The target is a TraR/DksA family transcriptional regulator from Bacteroidota.

Target sequence: MPELNKPEIRQKIKSEIQKTEKLISEYIELTQPIEPENAIGRISRMDAINNKSVTEAALRKAREKLDKLKFALSKIDEENFGICIQCKAPIPIGRLLIMPQSQTCVKCSC

Starting binder sequence: SDFLKQLAKAVKKLLKANGSGKKFLKEAKKAIKAIAKANGQEDIADEVDEMSDDELEEFVDAILDQLQ

All structures here are computed, and every effect on binding is a judgement drawn from the predicted interface, with nothing measured.

Q: Please excuse the basic question, but what do the binder mutations D43I, E58D and Q66Y do to predicted affinity for the target?

A: They reduce it. In the parent sequence, D43 on helix 3 rests against target P92. On helix 4, E58 grazes target M99 and Q66 hydrogen-bonds to target K12. The variant has no reliable placement on the target, so its contacts are unknown and no single mutation can be blamed. The starting sequence remains the parent.

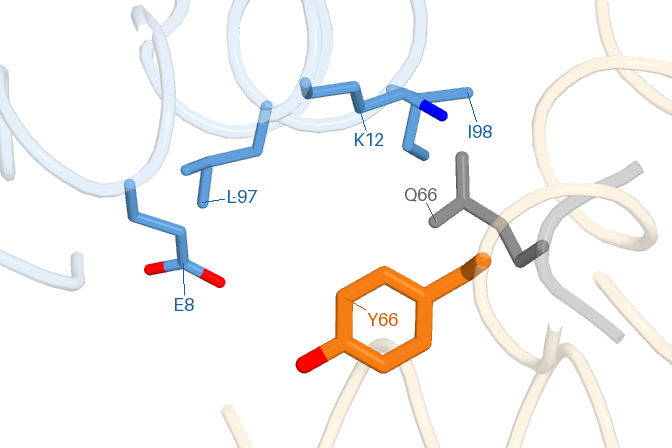
Q66Y is shown near target E8, K12, L97 and I98, with the old side chain gray, the new one orange and target residues blue. In every panel, a dashed line is a polar contact in that particular model; the discussion ignores those that don't recur across predictions.

Q: Pick the right word for the predicted binding of the design with E47M, E55M and E58V: stronger or weaker?

A: Weaker, by a wide margin. Binder E47, on helix 3, lies against target P92, R95 and V106, forming a salt bridge with R95 and a hydrogen bond to the V106 backbone. E55 and E58 only brush the target. The variant cannot be placed with confidence. Methionine cannot form that salt bridge, which makes E47M the likeliest cause, though three acids vanish together. The parent stays.

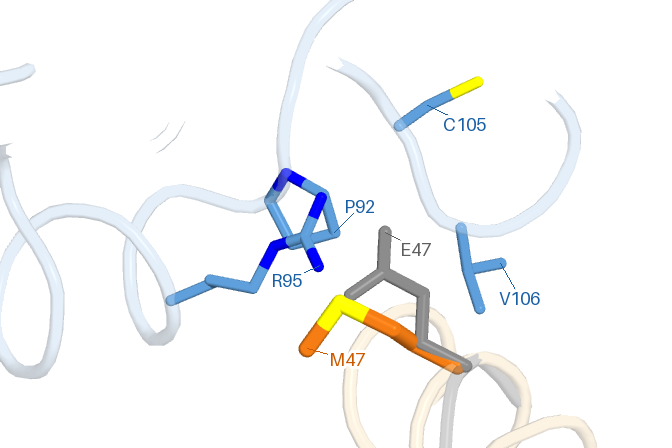
E47M is overlaid on the parent's pose beside target P92, R95, C105 and V106.

Q: What would you expect E47K with D65K to do to the strength of binding, if anything?

A: Probably weaken it greatly. Both mutations reverse a charge: binder E47 pairs with target R95, and binder D65, on helix 4, with target K19. No dependable pose emerges. Each lysine would face a positive partner, so either could be responsible, and neither is kept.

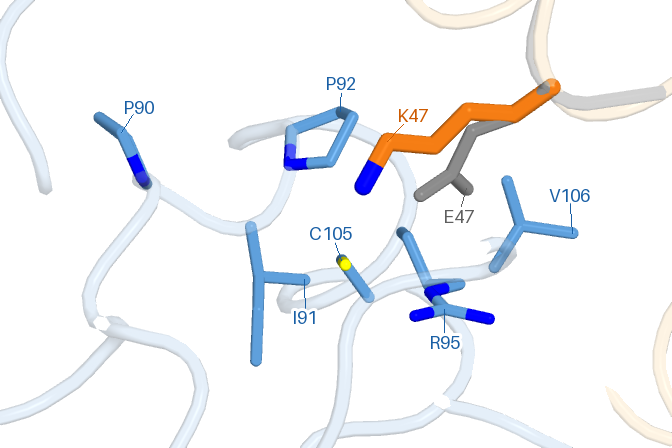
E47K is overlaid on the parent's pose among target P90, I91, P92, R95, C105 and V106.

Q: Which better describes the prediction for D65K alone: a stronger binder than the parent sequence, or a weaker one?

A: A much weaker one. Binder D65 sits near the like-charged target E16 as well as its salt-bridge partner K19, so lysine might have traded one pairing for another. Instead the pose becomes uncertain, suggesting that a long positive side chain is unwelcome beside K19. D65 stays.

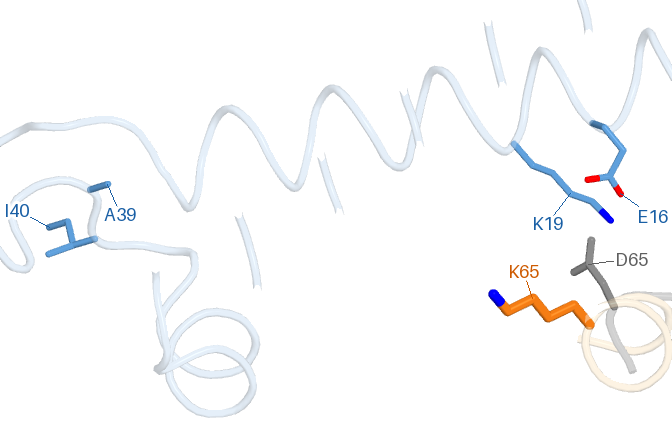
D65K is shown with target E16, K19, A39 and I40.

Q: What does E47R do to predicted affinity?

A: It reduces it sharply, leaving no trustworthy pose. This mutation isolates binder position 47. Arginine cannot replace glutamate's salt bridge to target R95 and probably repels that residue. Together with the methionine and lysine designs, this suggests the site wants an acid. E47 is retained.

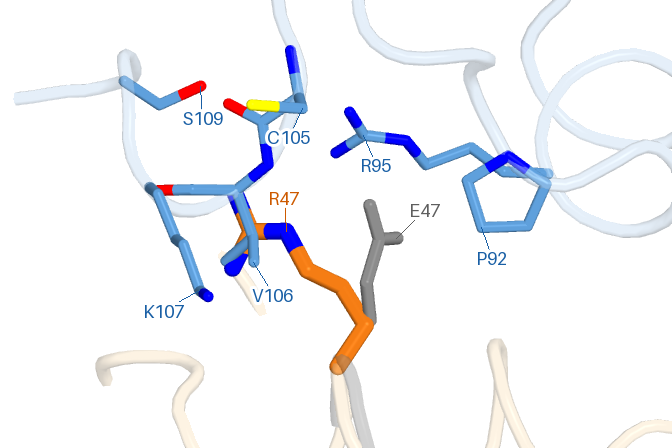
E47R is overlaid on the parent's pose near target P92, R95, C105, V106, K107 and S109.

Q: Is the Q41Y design's predicted binding stronger or weaker?

A: Stronger. In the binder loop before helix 3, Q41 only skims target G94. Tyrosine settles against target P2, G94 and L97, and the binder's pose shifts. Glycine has no side chain, so it plausibly leaves room for a flat ring to lie against the backbone while reaching the neighbouring nonpolar residues. This design becomes the parent sequence.

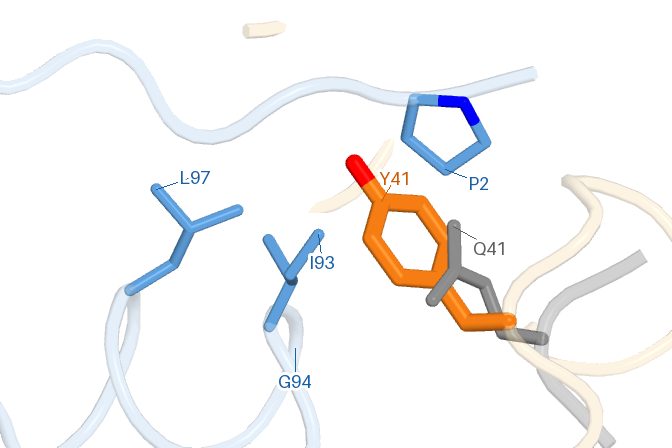
Q41Y is shown with target P2, I93, G94 and L97.

Q: Kindly let me know what you would expect E55Q and F59L to do to binding strength.

A: Probably strengthen it. Both lie on binder helix 4. In the current parent, E55 hydrogen-bonds to target S109, whereas Q55 bonds to the backbone of target V106. An amide can donate a hydrogen bond, which a charged carboxylate cannot. L59 keeps phenylalanine's contacts with target I98 and M99 but gives up R95.

Elsewhere, binder L4 gains contact with target L97, binder L7 with I98 and binder D43 with M1, while binder I44 leaves P92. The smaller leucine may let helix 1 settle closer, but the credit cannot be divided. Both mutations are carried forward.

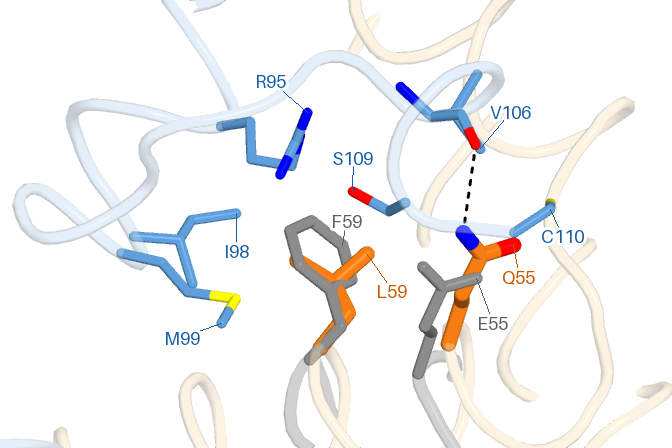
F59L and E55Q are shown with target R95, I98, M99, V106, S109 and C110.

Q: Do L4M, D43S and E47R together make a stronger predicted binder than the parent sequence, or a weaker one?

A: A far weaker one, with no convincing placement. In the parent, binder L4 on helix 1 covers target L97 and I98. Binder D43 touches target M1 and P92 and hydrogen-bonds to the I93 backbone. E47R, which removes the salt bridge to target R95, was already very damaging alone and could explain the whole result, so little is learned about the other two. All three are dropped.

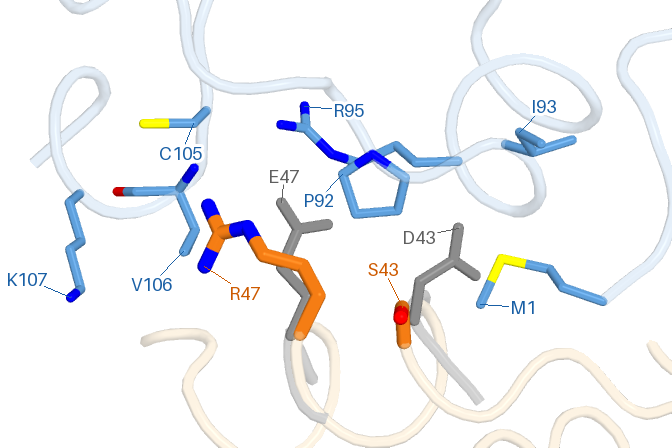
D43S and E47R are overlaid on the parent's pose with target M1, P92, I93, R95, C105, V106 and K107.

Q: What do K5M, I44L and D65S do to predicted affinity?

A: They raise it. Binder position 5, on helix 1, has no lasting target contact as either residue. L44, on helix 3, meets target G94 and R95 just as isoleucine did. Binder D65 by now only grazes target K19 and K65, and serine still grazes K19. Binder D43 loses its hydrogen bond to the target I93 backbone.

These contacts do not explain the gain. Leucine's greater liking for helices might contribute, but no mutation is isolated. The result does suggest that position 65 can do without an acid in this pose. This design is the new parent.

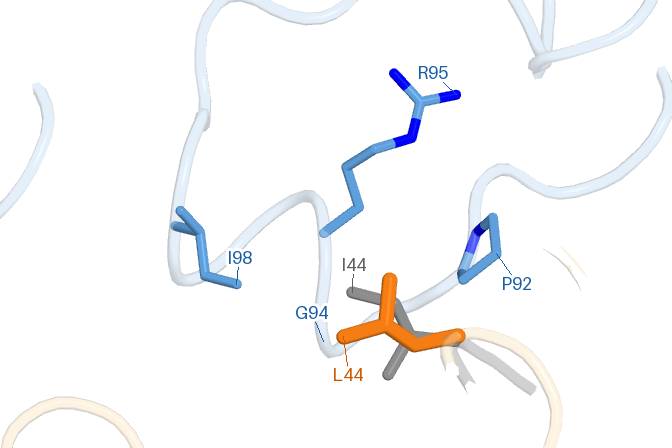
I44L is shown with target P92, G94, R95 and I98.

Q: Pick the word for predicted binding with L7M, K26R and N39H: stronger or weaker?

A: Neither; about equal. Methionine at binder position 7 keeps leucine's nonpolar contact with target I98, and binder F3 now reaches target L97. On helix 2, position 26 stays clear of the target, and H39 loses asparagine's faint touch on target P2. These small exchanges bring no net benefit, and the parent is unchanged.

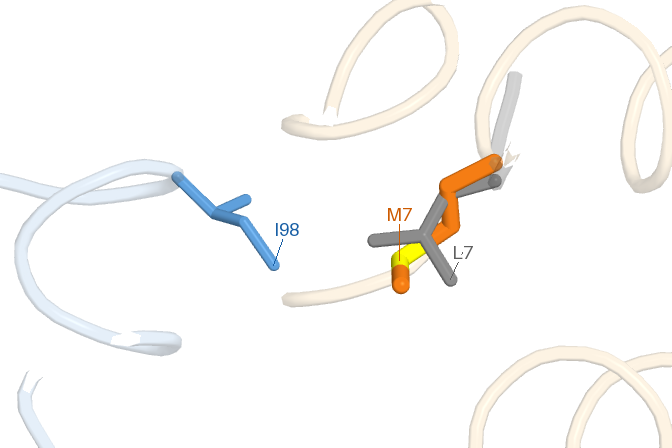
L7M is shown beside target I98.

Q: What would you expect K37R and D46E to do to binding, if anything?

A: Probably nothing. Binder positions 37, on helix 2, and 46, on helix 3, make no persistent target contact before or after. Both mutations also preserve charge, so the target presumably sees much the same surface. Neither is adopted.

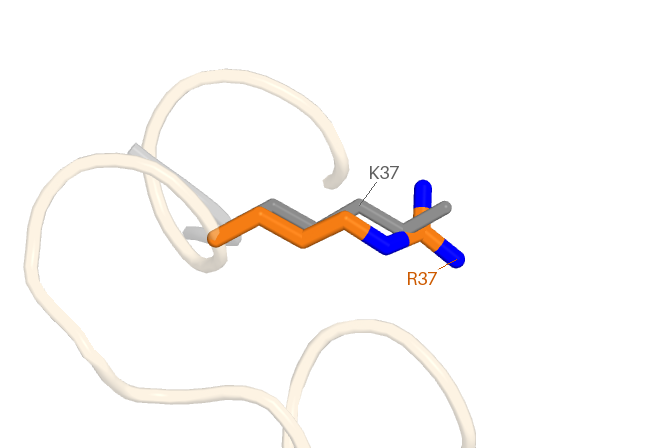
K37R is shown with no target residue close enough to draw.

Q: Which better describes the prediction for L4Y with Y41V: a stronger binder than the parent sequence, or a weaker one?

A: A much weaker one. Binder L4 sits against target L97 and I98, but tyrosine there only brushes L97. Binder Y41 spans target P2, G94 and L97, while valine scarcely reaches G94. Binder D43 regains its hydrogen bond to the I93 backbone, evidently too little to compensate.

Valine seems too short to replace the ring, which fits the earlier gain from Q41Y, though tyrosine may also fit poorly at position 4. The parent stays.

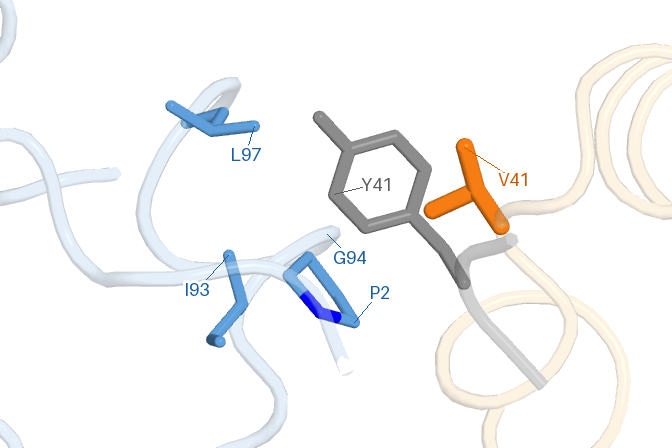
Y41V is shown with target P2, I93, G94 and L97.

Q: What do L4V and K9R do to predicted affinity?

A: They leave it about the same. The shorter valine at binder position 4 holds on to target L97 but lets go of I98. Position 9, also on helix 1, has no regular target contact either way. Full coverage by L4 therefore seems dispensable, perhaps because binder L7, L59 and I63 also reach I98. The parent is retained.

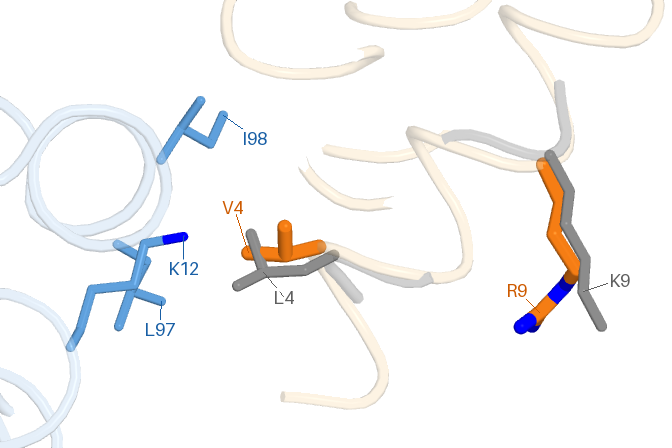
L4V and K9R are shown with target K12, L97 and I98.

Q: Is the E50M design's predicted binding stronger or weaker?

A: Neither; about equal. Binder E50, on helix 3, leans on target V106. Methionine keeps that contact and extends to K107, but neighbouring binder M51 loses its own contact with V106, so the changes may cancel. Unlike E47, this glutamate makes no salt bridge with the target, which may be why it is replaceable. The parent keeps E50.

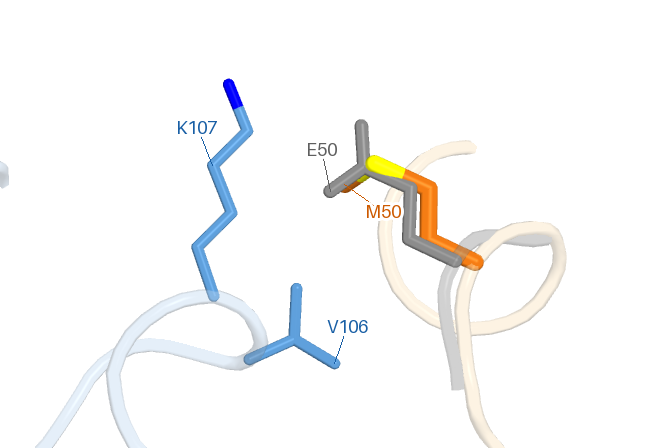
E50M is shown with target V106 and K107.

Q: What would you expect S20R to do to the strength of binding?

A: Probably nothing. Binder S20 lies in the loop between helices 1 and 2, and even the long arginine finds no stable target contact from there. Added positive charge seems harmless away from the interface. The mutation is not kept.

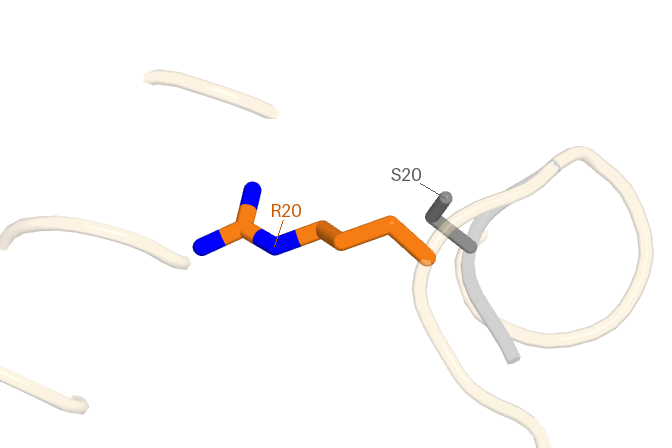
S20R is shown with no target residue near enough to include.

Q: Does K22R make a stronger predicted binder than the parent sequence, or a weaker one?

A: Neither; it is predicted to bind equivalently. This mutation on binder helix 2 keeps the positive charge, and neither side chain engages the target consistently. The parent stands.

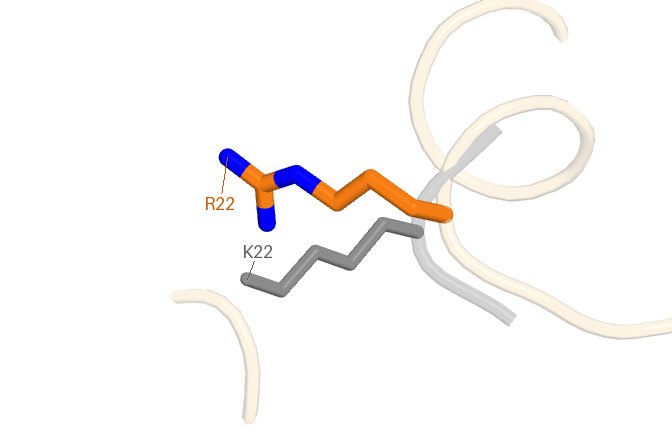
K22R is shown without target residues, as none lies close enough.

The best design overall carries K5M, Q41Y, I44L, E55Q, F59L and D65S. It is predicted to bind far better than the starting sequence, with a confidently modelled interface.

Final binder sequence: SDFLMQLAKAVKKLLKANGSGKKFLKEAKKAIKAIAKANGYEDLADEVDEMSDDQLEELVDAILSQLQ

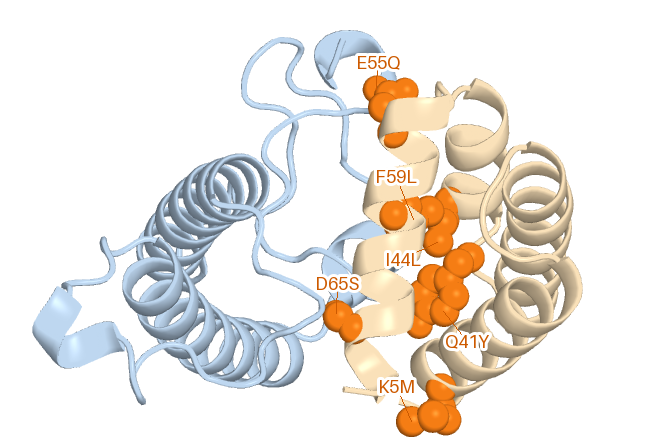
The whole final complex is shown with the target pale blue, the binder pale orange and side chains that differ from the start as orange spheres.

For this target, the predictions favor a binder that covers the nonpolar patch at L97, I98 and M99 and pairs an acid with R95. Binder E47 supplies that acid and also hydrogen-bonds to the target V106 backbone. Binder position 41 favors a broad ring, here tyrosine, lying across target P2, G94 and L97. Aliphatic side chains at binder positions 4, 7, 59 and 63 cover the patch, helped by A62, with some latitude for valine at 4 or methionine at 7. Binder L44 rests on target G94 and R95.

Around the edge, binder Q55 hydrogen-bonds to the target V106 backbone and binder Q66 to target K12, although neither was tested alone. The predictions argue against replacing E47, especially with a positive residue, against lysine at 65, and against combining a small residue at 41 with a bulky one at 4. Conservative swaps away from the interface offer no predicted gain.